# A VHH on a Helical Face of a ParE Toxin: Notebook of Single Mutations

The surface covered by the binder is a helical face of the target with two characters. One part is greasy, with an exposed aromatic ring and small aliphatic neighbours. The other is crowded with charge, arginines and glutamates lying close together. A binder here must fill the greasy part and match the charges one by one.

The target is Toxin ParE1/3/4 from Alphaproteobacteria, and the sequence shown may be one domain of it. The binder is a nanobody, a single antibody domain that reaches its target mainly through three loops, CDR1 to CDR3. Both chains are numbered sequentially from their first residue.

Target sequence: MKLRYSRGALADLEEIFSYIARDNPRAAARLVERIERVSSLIADQPYIGMVTRNARVRRFPIGNYLIVYEIDVDEVIIQYVRHGARRRPWEGER

Starting binder sequence: QVQLQESGGGLVQPGGSLRLSCAASGSTSGISFMGWYRQAPGKQRELVAAILRSGIIYYADSVKGRFTISRDNAKNTVYLQMNSLKPEDTAVYYCTAYNSAIDIQYWGQGTQVTVSS

Every structure and every outcome below is computed; nothing here has been measured at the bench, and real binding remains unknown.

In the starting model, the binder's CDR2 covers the greasy part: Leu52, Ile56 and Tyr58 surround the target's Phe17. Phe33 in CDR1 and Leu47 in the framework rest on the target's Pro25. Polar contacts surround this core. Binder Ser32 and Ser100 hydrogen-bond to target Glu33, Arg53 forms a salt bridge with the same glutamate, and Ser54 hydrogen-bonds to Glu36. In CDR3, Tyr98, Asp103 and Gln105 deal with target Arg26 and Arg30.

Each trial makes one mutation in the reference, the best design so far. A mutation is carried forward only if the prediction improves.

## Trial 1: D103E

Should the binder carry D103E, its affinity for the target is predicted to fall. The reference remains the starting design.

Asp103 is in CDR3, where it forms a salt bridge with target Arg30. Glu103 keeps the negative charge on a side chain one carbon longer, but in the model it only lies against Arg30 and the salt bridge is gone. The likely reason is size: the longer acid seems to fit this spot less well, even with its charge unchanged.

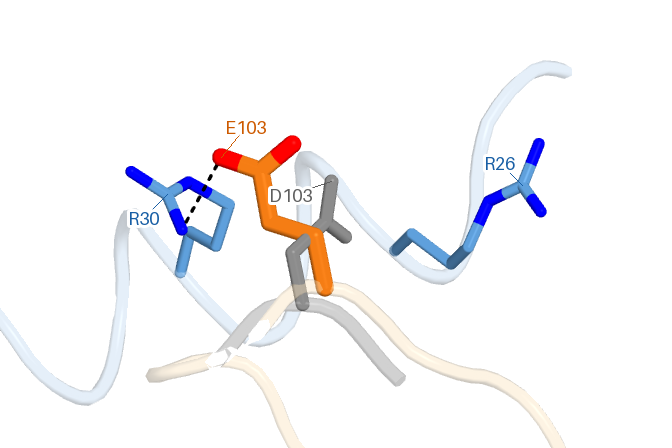
Close-up of D103E with target residues Arg26 and Arg30; the old side chain is gray, the new one orange and the target's residues blue. In every panel, a dashed line is a polar contact in that particular model; a bond that most other predictions lack is treated as absent in the text.

## Trial 2: Y98L

The Y98L variant is built from the starting design. Toward the target, it is predicted to be the weaker binder, and the reference does not change.

Tyr98, also in CDR3, lays its ring against target Arg26 and Ala29 and hydrogen-bonds to Arg30. For Leu98 the model settles on no reliable placement, so its new contacts cannot be read. Leucine is greasy but has neither an aromatic ring nor a hydroxyl, and losing those features beside two arginines probably costs binding.

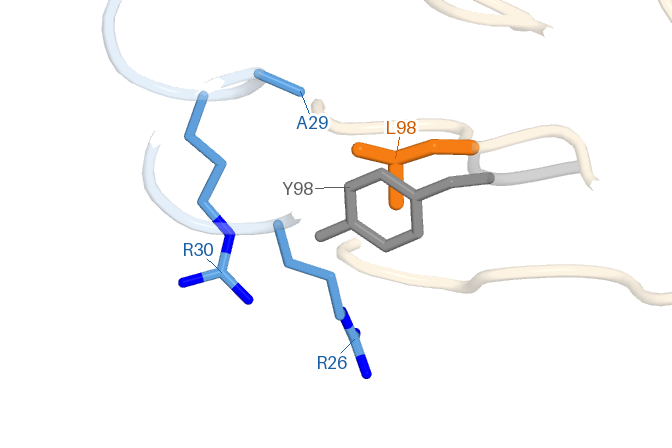
Close-up of Y98L with target residues Arg26, Ala29 and Arg30.

## Trial 3: Y58D

The binder is changed by Y58D. What follows for binding is, by prediction, a large impairment, and the starting design stays the reference.

Tyr58 sits in CDR2 and rests on target Phe17 and Ser18, in the greasy part of the site. The model gives no trustworthy position for Asp58, so the effect has to be judged from the chemistry alone. A small, charged side chain is a poor substitute for an aromatic ring next to a phenylalanine, which is probably why the predicted loss is so large.

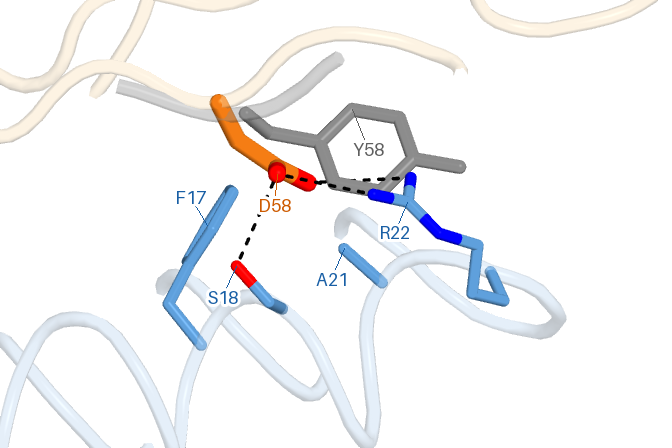
Close-up of Y58D with target residues Phe17, Ser18, Ala21 and Arg22.

## Trial 4: I57A

Should the binder carry I57A, its affinity for the target is predicted to rise, and by a large margin. I57A is carried forward, and the reference is now the starting design with this mutation.

Ile57 lies in CDR2 between two residues that touch the target, yet has no steady contact of its own. Ala57 does little more, grazing target Phe17 and Ser18. The differences appear in its neighbours: Phe33 now also leans on Arg26, Leu52 on Ala29 and Tyr58 on Arg22. A plausible reading is that the smaller side chain lets the surrounding residues settle closer to the target.

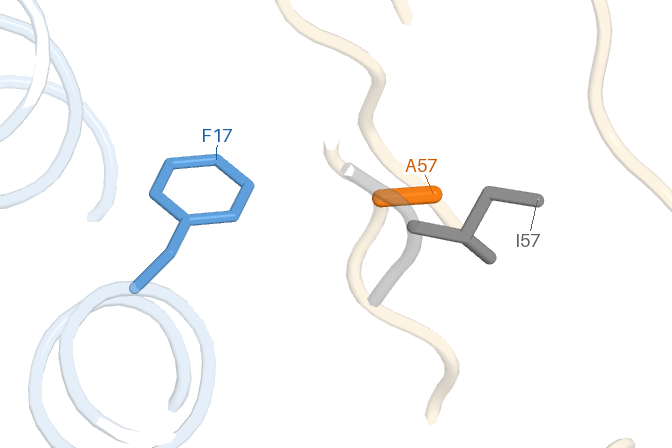
Close-up of I57A with target residue Phe17.

## Trial 5: S32D

The S32D variant is built from the reference carrying I57A. Toward the target, it is predicted to be much the weaker binder, so the reference stands.

Ser32, in CDR1, hydrogen-bonds to target Glu33. Asp32 has no dependable placement in the model, and its contacts are therefore unknown. Charge offers the simplest explanation: an acid put where serine met a glutamate would be expected to repel it.

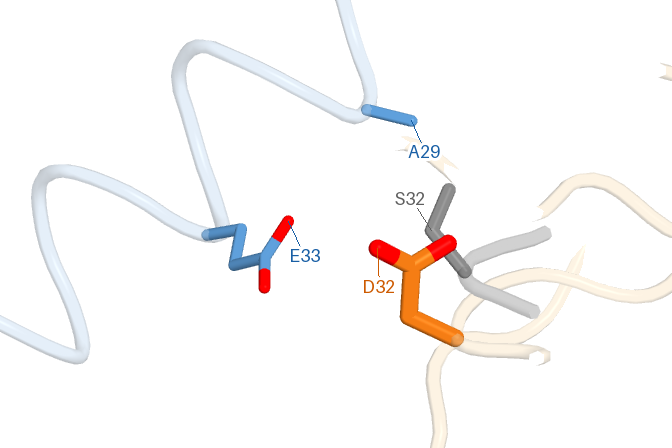
Close-up of S32D with target residues Ala29 and Glu33.

## Trial 6: Y98G

The binder is changed by Y98G. What follows for binding is a large predicted impairment, and the I57A design remains the reference.

In this reference, Tyr98 rests on target Arg26 and hydrogen-bonds to Arg30. Gly98 has no side chain and holds no steady contact. Some compensation appears nearby: Ala50 now touches Phe17, and Asp103 gains both packing and a salt bridge with Arg26. These gains do not rescue the prediction, which suggests that the bulk and polarity of the tyrosine are hard to replace from neighbouring positions.

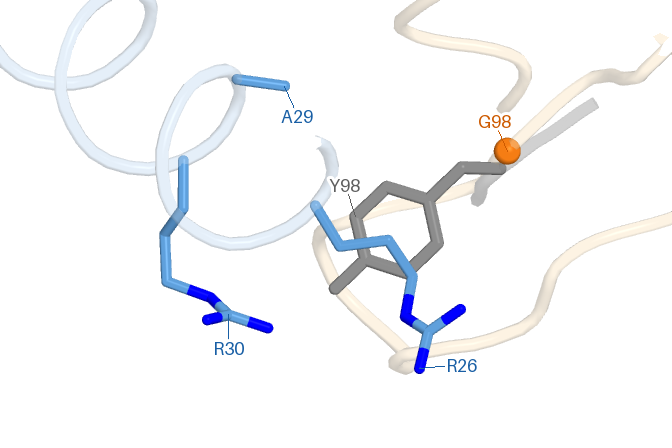
Close-up of Y98G with target residues Arg26, Ala29 and Arg30.

## Trial 7: A50P

Should the binder carry A50P, its affinity for the target is predicted to hold about steady. The mutation is not carried forward.

Ala50, in CDR2, just reaches target Phe17. Pro50 is larger and sits more firmly against the same ring. One greasy residue has replaced another at the edge of the contact, and the added packing seems too modest to shift the prediction.

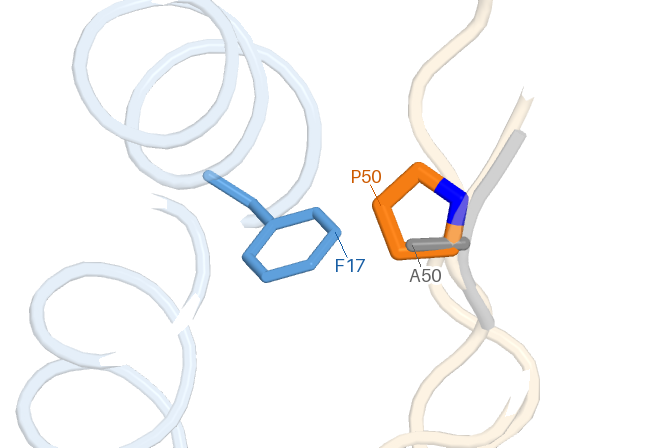
Close-up of A50P with target residue Phe17.

## Trial 8: N99I

The N99I variant is built from the same I57A reference. Toward the target, it is predicted to be neither clearly stronger nor clearly weaker, and the reference is kept.

Asn99 is in CDR3 but has no steady contact with the target, and neither does Ile99. The one listed change is at a neighbour, where Asp103 gains a salt bridge with target Arg26. A side chain that stays off the target can plausibly change from polar to greasy with little effect on binding.

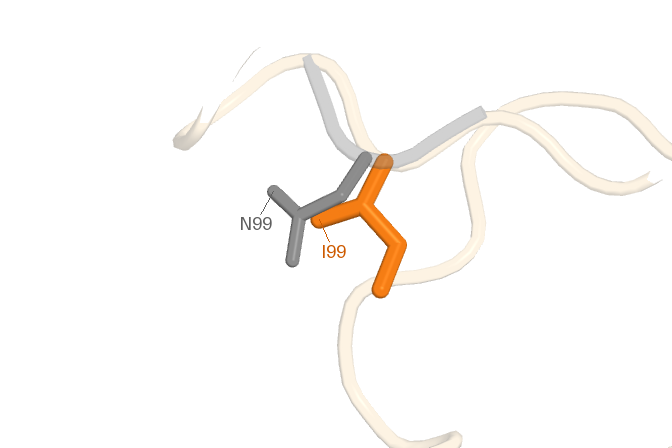
Close-up of N99I, with no target residue close enough to be drawn.

## Trial 9: Y98R

The binder is changed by Y98R. What follows for binding is again a large predicted impairment, and the I57A design stays the reference.

The tyrosine's contacts are those described above: its ring on target Arg26 and a hydrogen bond to Arg30. Arg98 is not placed with any confidence, so no replacement contacts can be named. Since both partners are arginines, a third positive charge among them would be expected to be repelled.

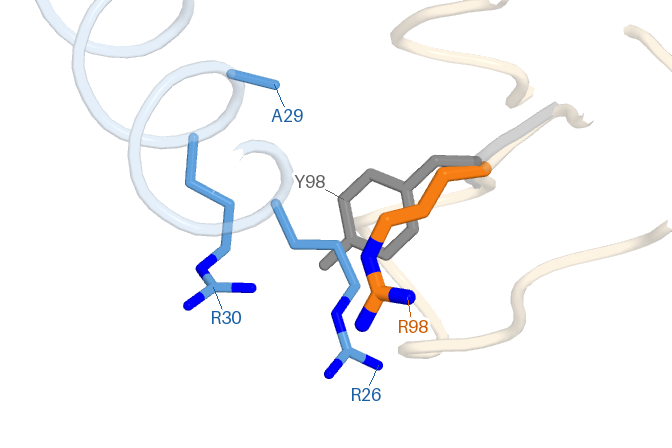
Close-up of Y98R, with the variant laid onto the earlier design's pose and target residues Arg26, Ala29 and Arg30 drawn.

## Trial 10: Q105W

Should the binder carry Q105W, its affinity for the target is predicted to fall sharply. The reference is unchanged.

Gln105 lies late in CDR3 and makes only light contact with target Arg26. The model finds no convincing position for Trp105. Tryptophan is far bulkier than glutamine, and a spot with such a light contact may simply lack room for it, though without a reliable pose this remains a guess.

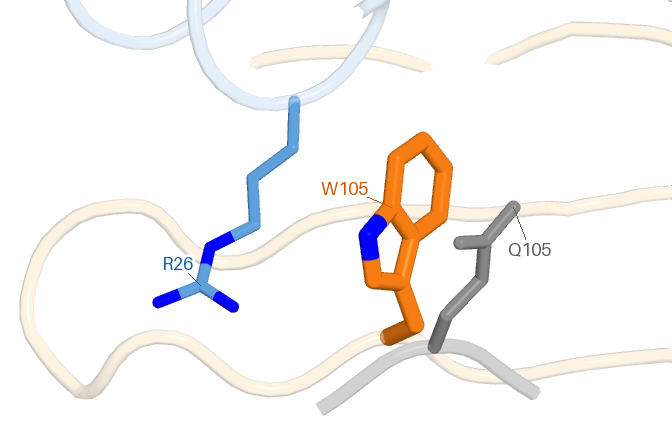
Close-up of Q105W with target residue Arg26.

## Trial 11: Y58W

The Y58W variant is built from the I57A reference. Toward the target, it is predicted to be much the weaker binder, and the reference holds.

Tyr58 now touches target Phe17, Ser18, Ala21 and Arg22. Trp58 stays on Phe17 and Ser18, adds Glu14 and a hydrogen bond to Ser18, but leaves Ala21 and Arg22. Nearby, Ala50 gains contact with Phe17 while Ile56 loses it. The larger ring system probably does not fit the space tyrosine fills, and so disturbs its surroundings.

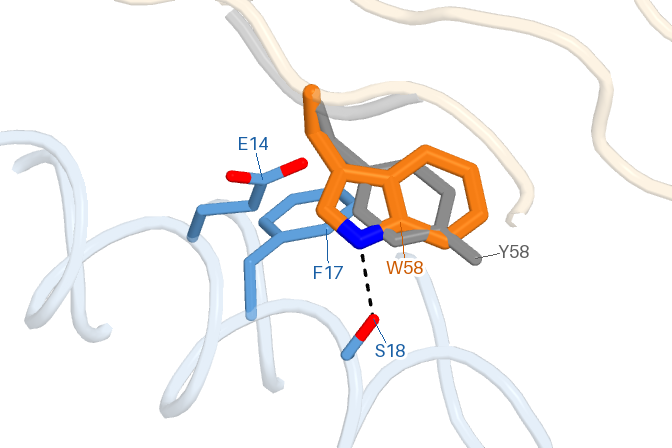
Close-up of Y58W, with the old binder laid onto the new pose and target residues Glu14, Phe17 and Ser18 drawn.

## Trial 12: Y58F

The binder is changed by Y58F. What follows for binding is a large predicted impairment, and the I57A design is still the reference.

This is the narrowest change possible at this position: the ring stays and only the hydroxyl goes. Phe58 rests on the same four target residues as Tyr58, namely Phe17, Ser18, Ala21 and Arg22. The contacts therefore do not explain the loss. By elimination the hydroxyl appears to matter, but the model shows no bond that would say how.

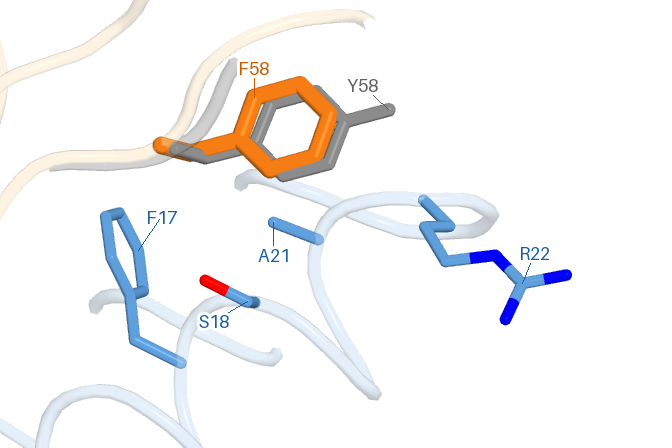
Close-up of Y58F with target residues Phe17, Ser18, Ala21 and Arg22.

## Trial 13: A57S

Should the binder carry A57S, its affinity for the target is predicted to stay about the same. Ala57 is retained in the reference.

Ala57 brushes target Phe17 and Ser18. Ser57 does the same and also comes near Glu14, while Ala50 gains contact with Phe17. Serine is almost as small as alanine, so the likely reason for the even result is that this crowded stretch of CDR2 is left undisturbed.

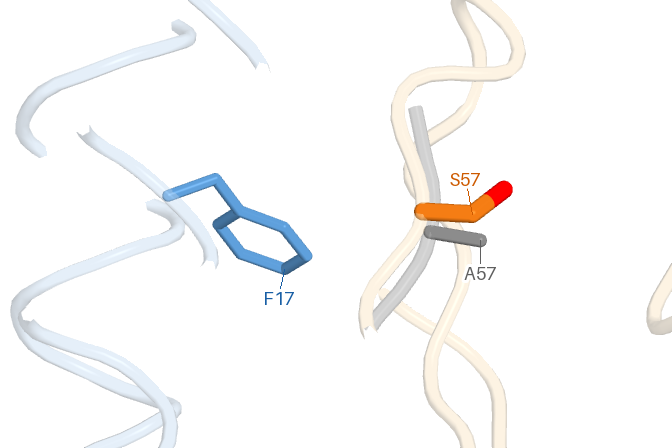
Close-up of A57S with target residue Phe17.

## Trial 14: S100R

The S100R variant is built from the I57A reference. Toward the target, it is predicted to be the stronger binder. S100R is carried forward, so the reference now holds I57A + S100R.

Ser100, in CDR3, hydrogen-bonds to target Glu33. Arg100 replaces that bond with a salt bridge to the same glutamate and lies along Glu33 and Arg30. It also comes close to Arg37, another positive charge, which is a probable cost. Elsewhere, Ala50 now meets Phe17 and Leu52 meets Glu33. Pairing opposite charges at Glu33 probably outweighs the crowding near Arg37.

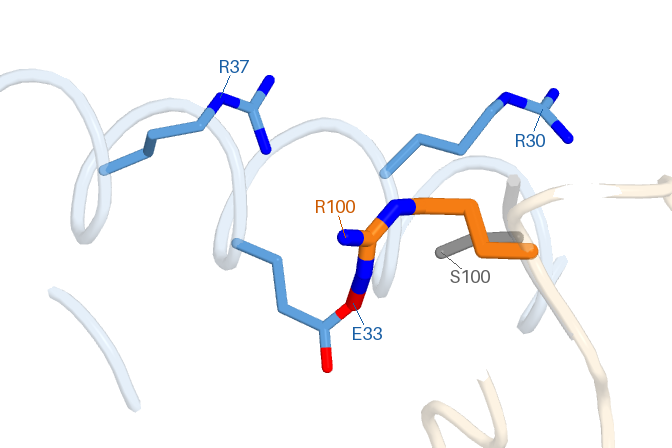
Close-up of S100R with target residues Arg30, Glu33 and Arg37.

## Trial 15: A57F

The binder is changed by A57F. What follows for binding is a predicted impairment, and the I57A + S100R design remains the reference.

Ala57 only skims target Phe17 and Ser18. Phe57 gains more on paper: its ring lies against Glu14, and its backbone hydrogen-bonds to Ser18. The prediction still drops. Size is the likely problem, since a bulky ring at this position may disturb the CDR2 residues on either side.

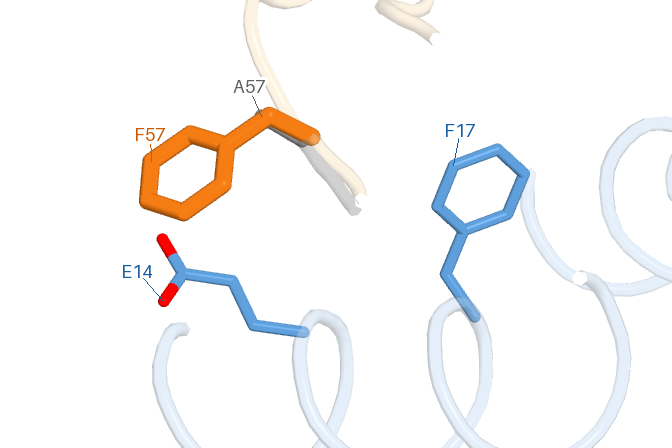
Close-up of A57F with target residues Glu14 and Phe17.

## Trial 16: S54E

Should the binder carry S54E, its affinity for the target is predicted to fall steeply. The reference is not altered.

Ser54, in CDR2, hydrogen-bonds to target Glu36. Glu54 loses that bond and sets one negative charge close to another. Leu52 also loses its contact with Glu33. Repulsion between the two glutamates is the most direct explanation.

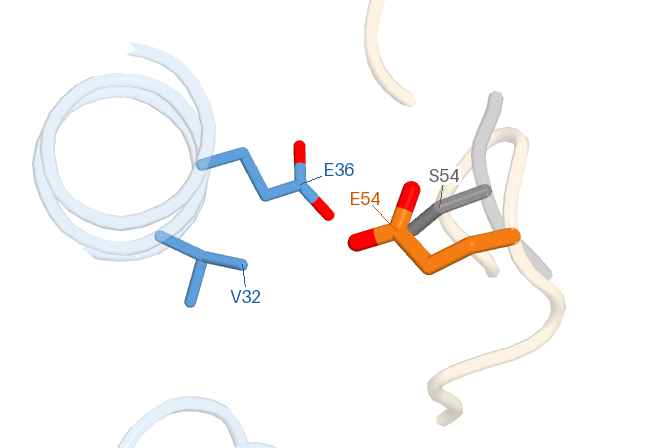
Close-up of S54E with target residues Val32 and Glu36.

## Trial 17: D103N

The D103N variant is built from the I57A + S100R reference. Toward the target, it is predicted to be about as strong as before, and Asp103 is kept.

Asp103 has its salt bridge with target Arg30. Asn103, similar in size but uncharged, loses it and makes only slight contact with Arg26. The level result suggests that this salt bridge contributes little in the present reference. It also fits the idea that the longer side chain, more than the lost salt bridge, was the trouble with D103E, although that mutation was tried in an earlier background.

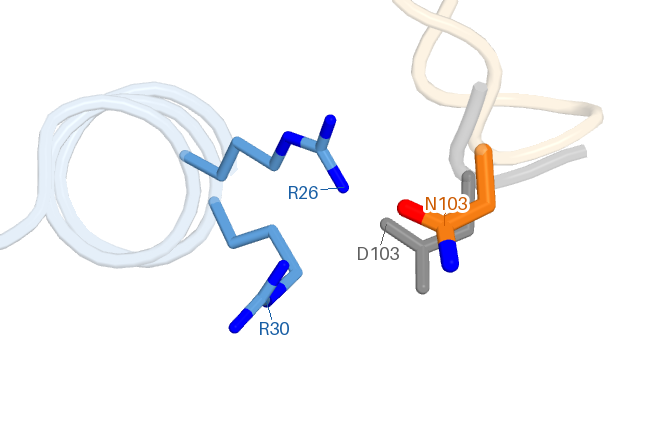
Close-up of D103N with target residues Arg26 and Arg30.

## Trial 18: L52A

The binder is changed by L52A. What follows for binding is a large predicted impairment, and the reference stays as it is.

Leu52 is central to CDR2, touching target Phe17, Ala29, Val32 and Glu33. Ala52 has lost all four and merely comes near Glu36. The neighbours rearrange: Phe33 moves onto Phe17 and Ala29 but off Arg26, Tyr37 reaches Pro25 as Leu47 leaves it, and Gln105 gives up its hydrogen bond to Arg26. Alanine is probably too short to fill the greasy space that leucine occupied.

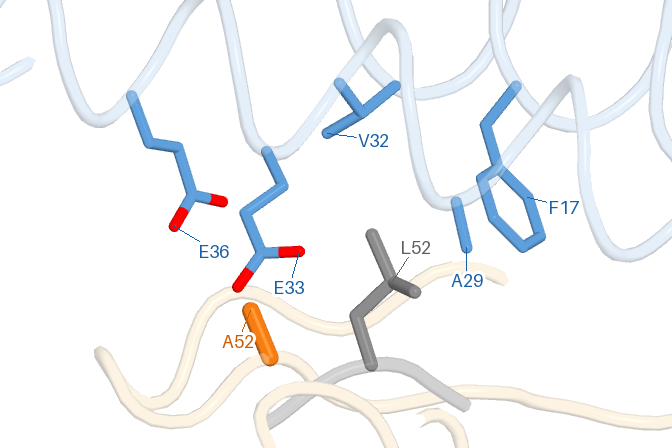
Close-up of L52A with target residues Phe17, Ala29, Val32, Glu33 and Glu36.

## Trial 19: Y58L

Should the binder carry Y58L, its affinity for the target is predicted to fall by a wide margin. I57A + S100R remains the reference.

Tyr58 touches target Phe17, Ser18, Ala21 and Arg22. Leu58 keeps only Phe17 and turns to Glu14 and Val32, and the whole binder shifts on the target. Phe33 trades Pro25 and Arg26 for Phe17 and Ala29, while Tyr37 takes over Pro25 from Leu47. Leucine is greasy but lacks tyrosine's ring and hydroxyl, and probably cannot hold the original arrangement.

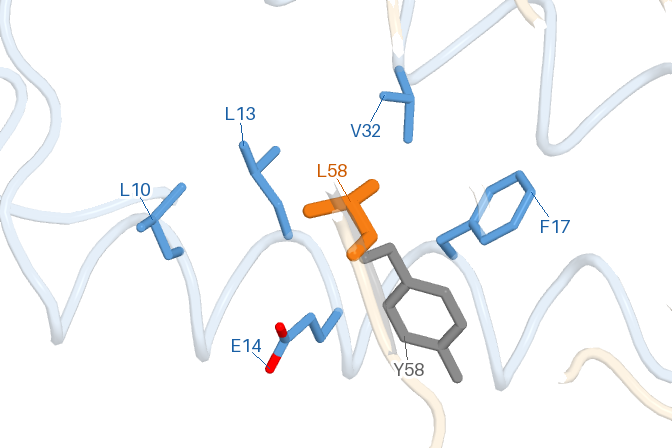
Close-up of Y58L, with the old binder laid onto the new pose and target residues Leu10, Leu13, Glu14, Phe17 and Val32 drawn.

## The design that stands

The best design is the starting nanobody with I57A + S100R. It is predicted to bind far better than the start, and its modelled interface is confident.

Final binder sequence: QVQLQESGGGLVQPGGSLRLSCAASGSTSGISFMGWYRQAPGKQRELVAAILRSGIAYYADSVKGRFTISRDNAKNTVYLQMNSLKPEDTAVYYCTAYNRAIDIQYWGQGTQVTVSS

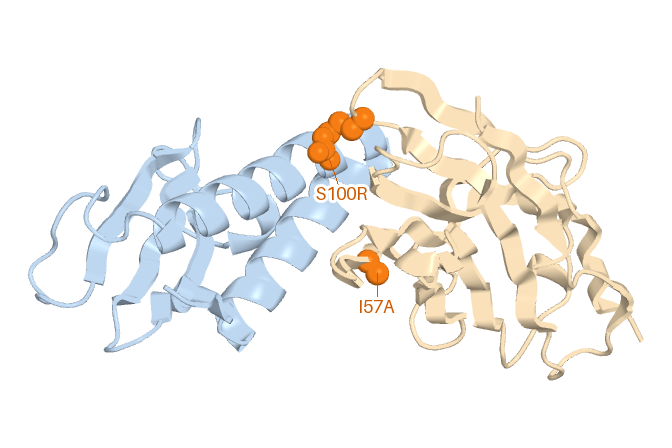
The whole final complex, with the target in pale blue, the binder in pale orange and the side chains that differ from the start as orange spheres.

## What this target wants from a binder

The predictions favor a greasy CDR2 centred on target Phe17. Position 52 needs a side chain with leucine's reach, since alanine is predicted to lose heavily. Position 58 wants tyrosine itself: aspartate, tryptophan, phenylalanine and leucine all fall far behind, and the phenylalanine result points to the hydroxyl without showing its role. Position 57, between contact residues, should stay small. Alanine and serine are predicted to be equivalent there, while isoleucine and phenylalanine do worse.

Around target Arg26 and Arg30, position 98 also favors tyrosine over leucine, glycine or arginine. Position 103 accepts aspartate or asparagine, but the longer glutamate did worse in the starting background. Tryptophan is best avoided at 105. Positions 50 and 99 look tolerant, each on the evidence of one mutation.

Target Glu33 and Glu36 call for hydrogen-bonding or positively charged partners. Serine suits positions 32 and 54, where acids are predicted to be costly, and arginine is favored over serine at 100, where it can pair with Glu33. Phe33, Leu47, Arg53 and Ile56 also contribute contacts in the model, but they were never varied, so their importance is an inference from the contacts alone.